The target was an Activator of Hsp90 ATPase N-terminal domain-containing protein from Pleosporineae.

Target sequence: MSLKASIDIAAPPAAVRAKFLDFAALPSYTRAFESIASPRPGTELAKGDSVTVKLANSPAFTGVIQQNTPALFSWTGSLPFIFTGTHQFRFEPSEKNPGGTLFVQEEAFSGALSPLMGENLVARGLGFREKTRAAWEGFNADLKGVCEREAAGTKA

Starting minibinder sequence: SSNEEGQKAMLRDIARKLKVARADLRRMIGEVRRGESDTYPESELLDNLAEVNDILRAIDASL

Computed backbone of the complex, before any changes:
Amino acid sequence: MSLKASIDIAAPPAAVRAKFLDFAALPSYTRAFESIASPRPGTELAKGDSVTVKLANSPAFTGVIQQNTPALFSWTGSLPFIFTGTHQFRFEPSEKNPGGTLFVQEEAFSGALSPLMGENLVARGLGFREKTRAAWEGFNADLKGVCEREAAGTKA
Amino acid sequence: SSNEEGQKAMLRDIARKLKVARADLRRMIGEVRRGESDTYPESELLDNLAEVNDILRAIDASL
Repeated sequence: MSLKASIDIAAPPAAVRAKFLDFAALPSYTRAFESIASPRPGTELAKGDSVTVKLANSPAFTGVIQQNTPALFSWTGSLPFIFTGTHQFRFEPSEKNPGGTLFVQEEAFSGALSPLMGENLVARGLGFREKTRAAWEGFNADLKGVCEREAAGTKA
Repeated sequence: SSNEEGQKAMLRDIARKLKVARADLRRMIGEVRRGESDTYPESELLDNLAEVNDILRAIDASL
């Protein structure tokens, strides 16, 4: 089971990635993340490093870094023994806006609770998939806003 | 720890909602068996009931 949300941002992929990985700045432009506690600057995180992620209105979880490249930042997060998700943040060239970014959030879900993110009758009735997509779309819009404001501010 | 208590509170809330869904599934199965509904096939309702019970067992084992 997987879920994906994307947005086109009129800023270069490197600028969008640098903004996202500046975790201390997250509360200045979004309510989606309360914090991401990192042992080193986000651009220097390596496979196997851990971050503590606190989303709005949720308990904190540990994310274990899987990849950190110019195009891809990913972690695996879990509630122990119940729910595991591998989350990708992708910084792709935009086909729609040359020089811009297609920013993608995508997650593959596994573990005993992963059916709650499926298309079955119970999952649809509880609405976890729809709430999660809406939360990712809300963050994506926030990131777009700050990156485009900063890009406009640096043109002078 | 306070983070562990927050995770357990979330799991308890999920379990509470799943128990409501389980009661609804049992009611709907009864309606299908009595010929009072054809909105969902009985097999789909039974599969969802089994999945709900599996999730509830996993949550209980974690609490």

None of these binders was made or assayed, so structures and outcomes alike were computed rather than measured.

## Variant 1: Ala21Tyr

With Ala21Tyr in binder helix 1, the complex was predicted to form less readily. Neither this variant nor the starting design could be placed reliably on the target, so no contact explained the loss. The start remained the reference, the best design so far.

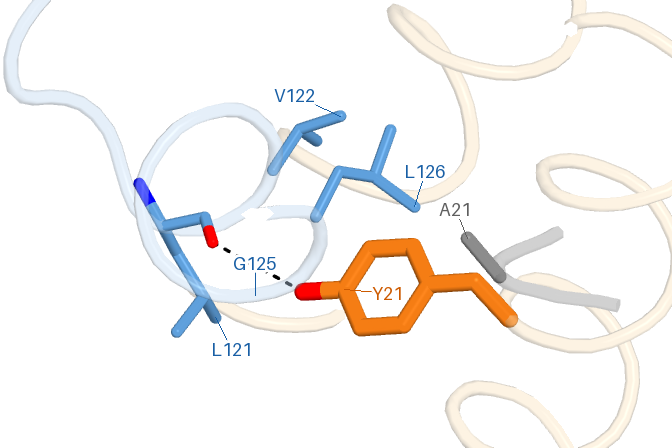
Ala21Tyr, with the old side chain in gray, the new one in orange, and target Leu121, Val122, Gly125 and Leu126 in blue. Each close-up shows one of several predicted models, with close polar atoms joined by dashes; some don't hold up in repeat predictions, and the text doesn't count them.

## Variant 2: Ala58Leu

Ala58Leu, in binder helix 2, compromised predicted affinity. The binder's placement was still uncertain, leaving the cause unclear, and the edit was dropped.

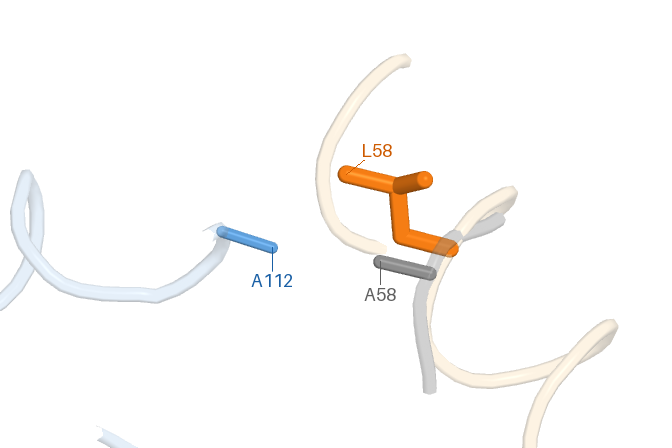
Ala58Leu with target Ala112.

## Variant 3: Gly6Ala

The computed verdict on Gly6Ala was a large gain in affinity. The binder now took a defined position, with Ala6 of helix 1 against Pro59 in a target loop. Alanine favors helices more than glycine does, so it may have steadied helix 1 while offering a methyl group to the proline ring. This variant became the reference.

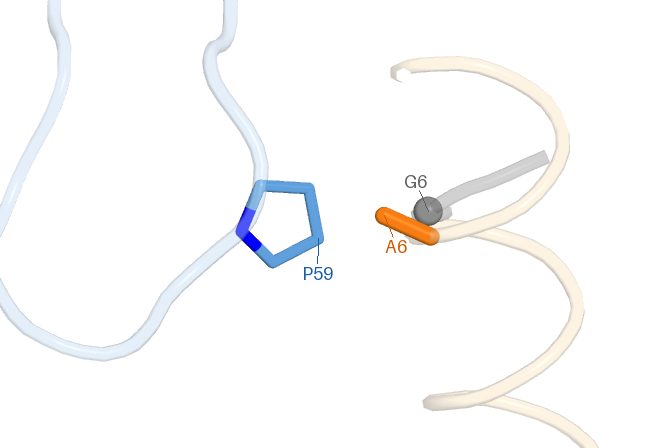
Gly6Ala with target Pro59.

## Variant 4: Ala6Tyr

Introduced into the reference, Ala6Tyr gave a much weaker predicted affinity. Where alanine had met target Pro59, tyrosine left no dependable model of the complex. Its rigid ring was perhaps too bulky for the spot, and Ala6 was kept.

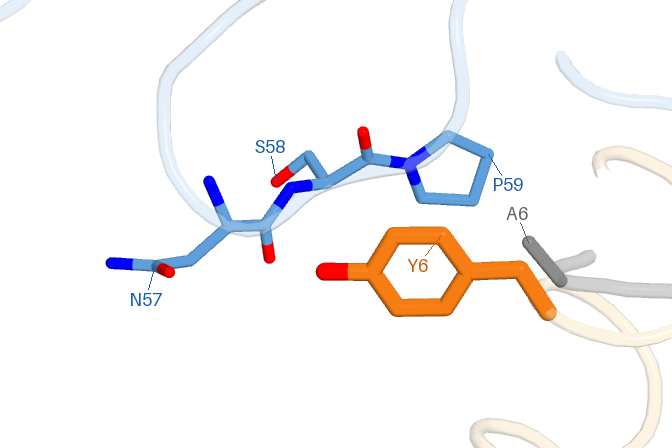
Ala6Tyr with target Asn57, Ser58 and Pro59.

## Variant 5: Ile55Phe

For Ile55Phe, modelled binding worsened sharply. Ile55 in binder helix 2 had rested against Leu113 and Leu116 on a helical stretch of the target, whereas the variant had no clear binding position. Phenylalanine is also hydrophobic, so size or shape was the likelier problem. Ile55 stayed.

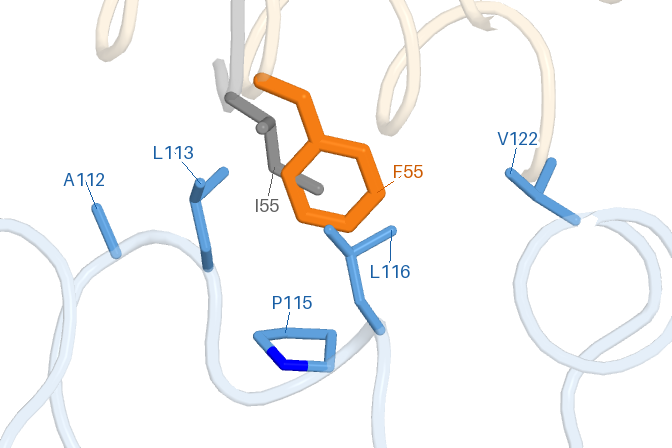
Ile55Phe with target Ala112, Leu113, Pro115, Leu116 and Val122.

## Variant 6: Glu44Leu

Against the reference, Glu44Leu greatly lowered predicted affinity. Glu44 in binder helix 2 had only grazed target Leu121, yet replacing it left the complex ill defined. So faint a contact did not explain the result, and the edit was discarded.

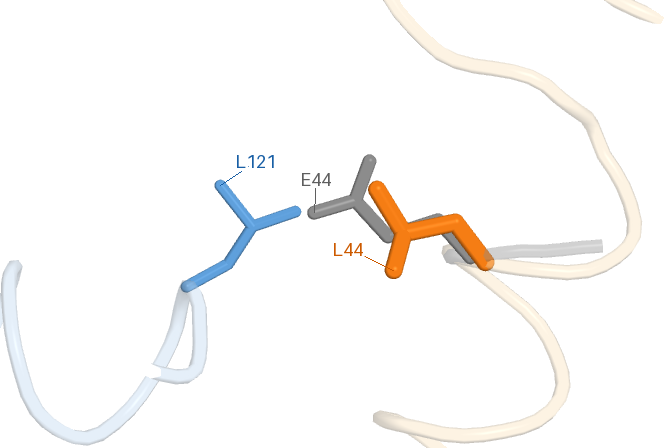
Glu44Leu with target Leu121.

## Variant 7: Val52Tyr and Ala58Leu

With Val52Tyr and Ala58Leu together in helix 2, the complex was expected to form far less readily. Binder Val52 had sat against target Val122, and Ala58 had brushed target Ala112, but the variant could not be positioned with confidence. Tyrosine may have crowded the valine pairing, although neither edit was tried alone on this reference. Both were dropped.

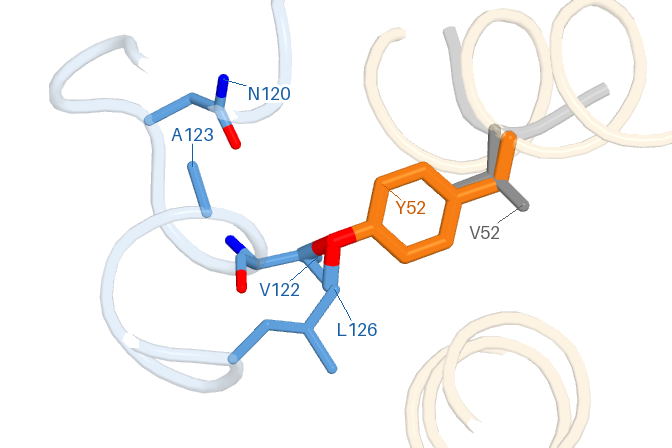
Val52Tyr with target Asn120, Val122, Ala123 and Leu126.

## Variant 8: Asn3His and Met10Arg

The helix 1 pair Asn3His and Met10Arg severely compromised predicted affinity. Binder Asn3 had touched target Ala60 and hydrogen-bonded to its backbone, while Met10 had lain against target Pro59 and Leu79. No reliable arrangement remained. A lost hydrogen bond or a charge on a nonpolar patch could each have been responsible, and neither edit was kept.

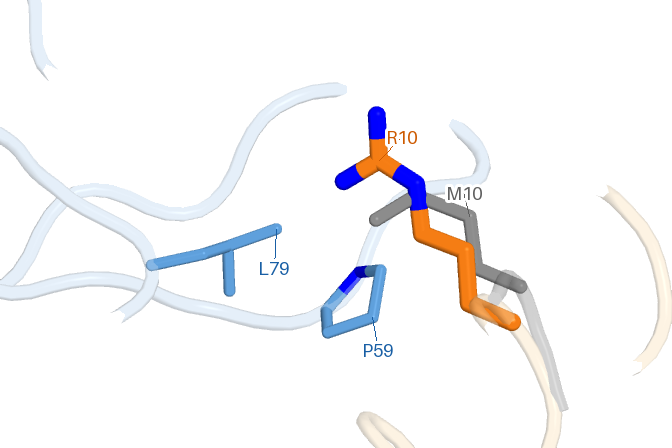
Met10Arg with target Pro59 and Leu79.

## Variant 9: Asn48Asp

The prediction for Asn48Asp was no real difference in affinity. Asn48 in binder helix 2 had hydrogen-bonded to the backbone of target Leu121 and Val122 and leaned on the latter. Aspartate, which lacks the amide donor, only skimmed those residues and target Asn120. The contacts did not explain this tolerance, and the reference kept Asn48.

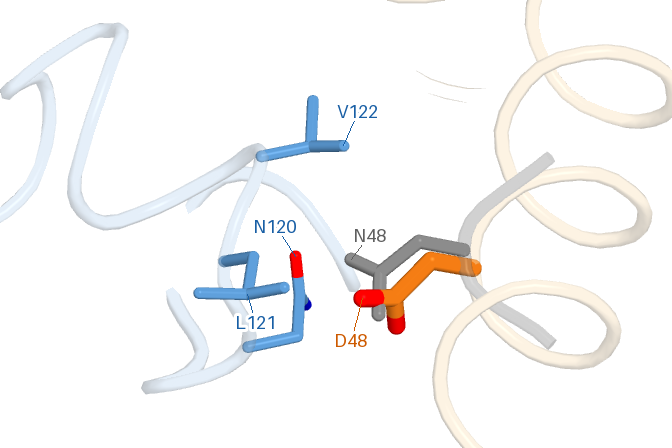
Asn48Asp with target Asn120, Leu121 and Val122.

## Variant 10: Ile59Leu and Ser62Ala

Introduced near the end of helix 2, Ile59Leu and Ser62Ala improved computed affinity. Binder Ile59 had scarcely reached target Leu113, whereas leucine settled against both it and Ile82 on a target strand. Binder position 62 merely traded a light touch on target Phe81 for one on Ile82.

Elsewhere, binder Asn48 gained packing with target Leu121, while binder Gln7, Met10 and Leu11 lost it with target Pro80, Leu79 and Ile82, respectively. Leucine's branching plausibly fitted the hydrophobic patch better, but this variant could not separate the edits. Both entered the new reference.

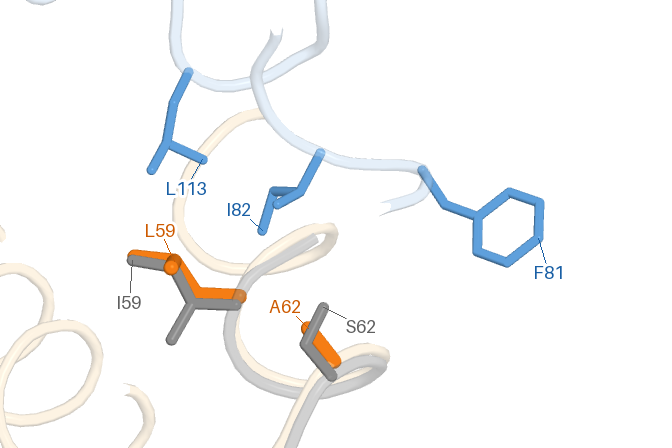
Ile59Leu and Ser62Ala with target Phe81, Ile82 and Leu113.

## Variant 11: Glu51Asp

For Glu51Asp in helix 2, predicted binding worsened. Glutamate had lain along target Pro115 and hydrogen-bonded to target Asn120. Aspartate, one carbon shorter, kept only a glancing contact with the proline, suggesting that reach mattered. Binder Leu18 and Leu25 also lost packing with target Leu126 and Val122, though binder Leu11 and Ile55 gained it with target Ile82 and Pro115. The reference stood.

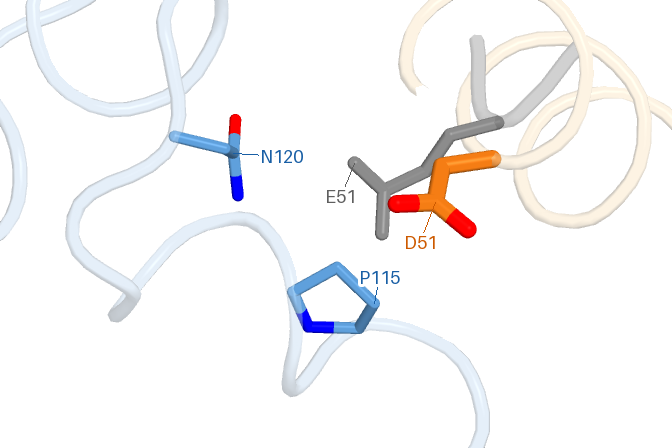
Glu51Asp with target Pro115 and Asn120.

## Variant 12: Leu25Met and Glu51Asp

Relative to the reference, Leu25Met with Glu51Asp lowered modelled affinity steeply. Met25 in binder helix 1 met target Val122 as leucine had, while Asp51 made no consistent target contact. Binder Met10 and Glu44 gained packing with target Leu79 and Leu121. The loss exceeded that from Glu51Asp alone, suggesting an added cost of methionine that its contacts did not explain. Neither edit was retained.

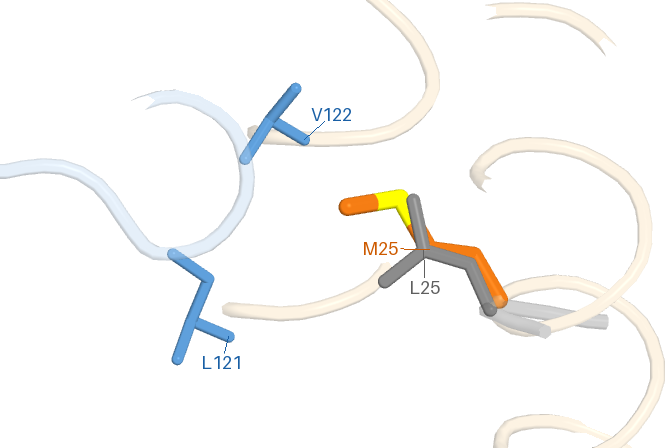
Leu25Met with target Leu121 and Val122.

## Variant 13: Ala58Gln

With Ala58Gln, the complex was predicted to form less readily. Glutamine pressed against target Ala112, where alanine had lightly touched both it and target Ile82. Binder Met10 and Leu11 gained packing with that isoleucine, but binder Ile55 exchanged target Leu113 for Pro115. The larger side chain may have nudged helix 2 out of a better fit, and Ala58 stayed.

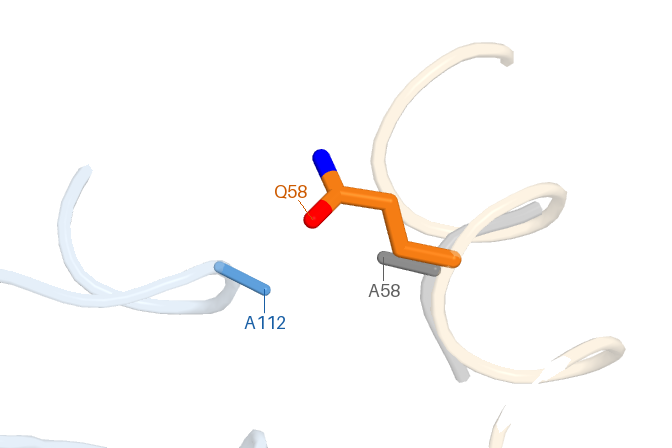
Ala58Gln with target Ala112.

## Variant 14: Ala6Glu and Leu59Ile

Ala6Glu with Leu59Ile compromised expected affinity. Binder Glu6 kept the contact with target Pro59 and added a salt bridge to target Lys54. Binder Ile59 lost target Ile82 and only grazed Leu113. Binder Leu25 and Asn48 also lost packing with target Val122 and Leu121, while binder Leu11 gained it with target Ile82. Poorer packing may have outweighed the salt bridge, but neither edit was isolated. Both were dropped.

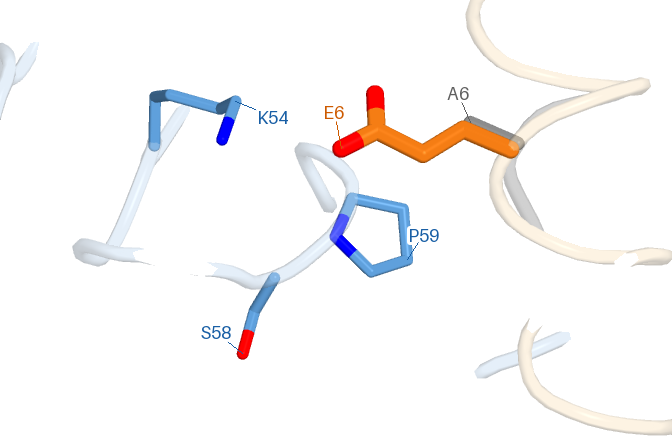
Ala6Glu with target Lys54, Ser58 and Pro59.

## Variant 15: Glu51Met

The computed verdict on Glu51Met was a gain in affinity. Methionine gave up the hydrogen bond to target Asn120 but spread across target Pro115, Asn120 and Val122. A long, uncharged side chain probably suited this largely nonpolar surface. Binder Leu18 shifted from target Leu126 to Leu116, and binder Leu25 lost its packing with target Val122. Binder Lys17 was no longer near target Lys131, possibly easing repulsion. This variant became the reference.

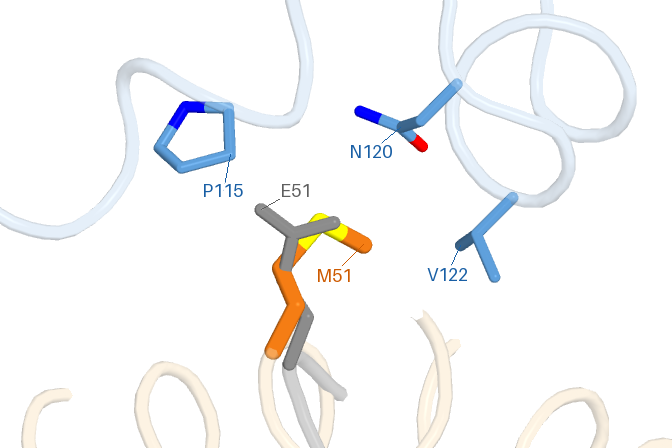
Glu51Met with target Pro115, Asn120 and Val122.

## Variant 16: Leu59Tyr

Introduced into the reference, Leu59Tyr gave a far lower predicted affinity. Leucine had bridged target Ile82 and Leu113, but tyrosine found no lasting contact. Binder Ile55 also lost target Leu113, which binder Ile14 picked up. The larger, polar-tipped ring apparently did not fit, and Leu59 was kept.

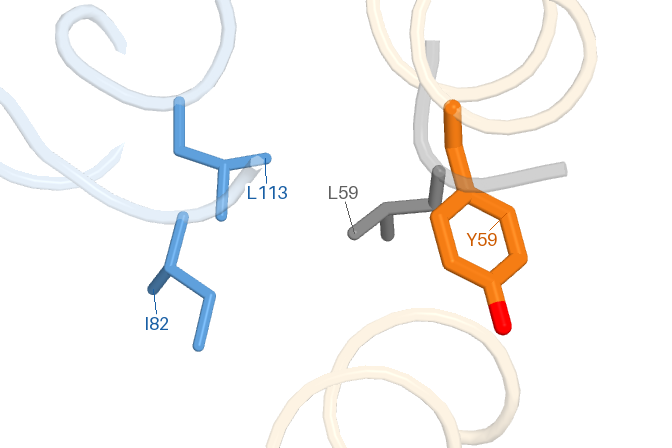
Leu59Tyr with target Ile82 and Leu113.

## Final design and target preferences

Variant 15 was the best overall. It carried Gly6Ala, Glu51Met, Ile59Leu and Ser62Ala, and was predicted to bind far better than the start, with a confidently modelled interface.

Final sequence: SSNEEAQKAMLRDIARKLKVARADLRRMIGEVRRGESDTYPESELLDNLAMVNDILRALDAAL

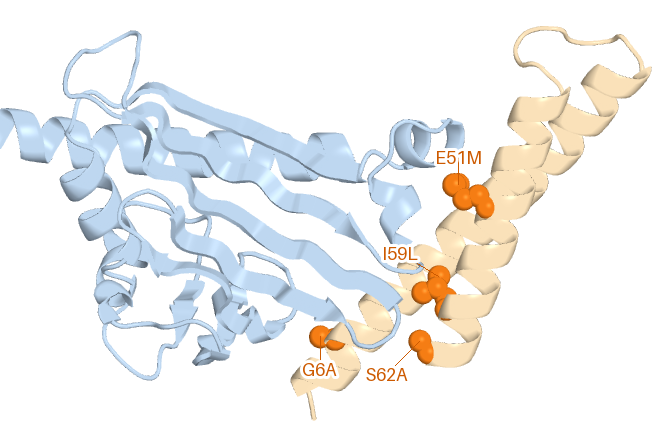
The whole final complex, with the target in pale blue, the binder in pale orange, and side chains that differ from the start as orange spheres.

The predictions favored a mostly hydrophobic face across both binder helices. On helix 2, they preferred a long, nonpolar Met51 over target Pro115, Asn120 and Val122. Aliphatic side chains completed that face, with Val52 on target Val122, Ile55 on target Leu113 and Leu116, and Leu59 on target Ile82 and Leu113. Binder Asn48 supplied hydrogen bonds to the target backbone, although aspartate fared about as well.

On helix 1, they favored a small, helix-forming Ala6 against target Pro59, joined there by binder Gln7 and Met10, with the amides of Asn3 and Gln7 bonding to the backbone of target Ala60. Binder Ile14, Lys17, Leu18 and loop residue Tyr40 met target Phe128, Leu126, Leu116 and Leu121, respectively, but were never varied.

The predictions argued against glycine at binder position 6, the aromatic residues tried at 6, 21, 55 and 59, leucine at 44, aspartate at 51 and larger side chains at 58. His3, Glu6, Arg10, Met25 and Tyr52 were disfavored only in paired edits. Overall, the models favored closely fitted aliphatic side chains over added bulk.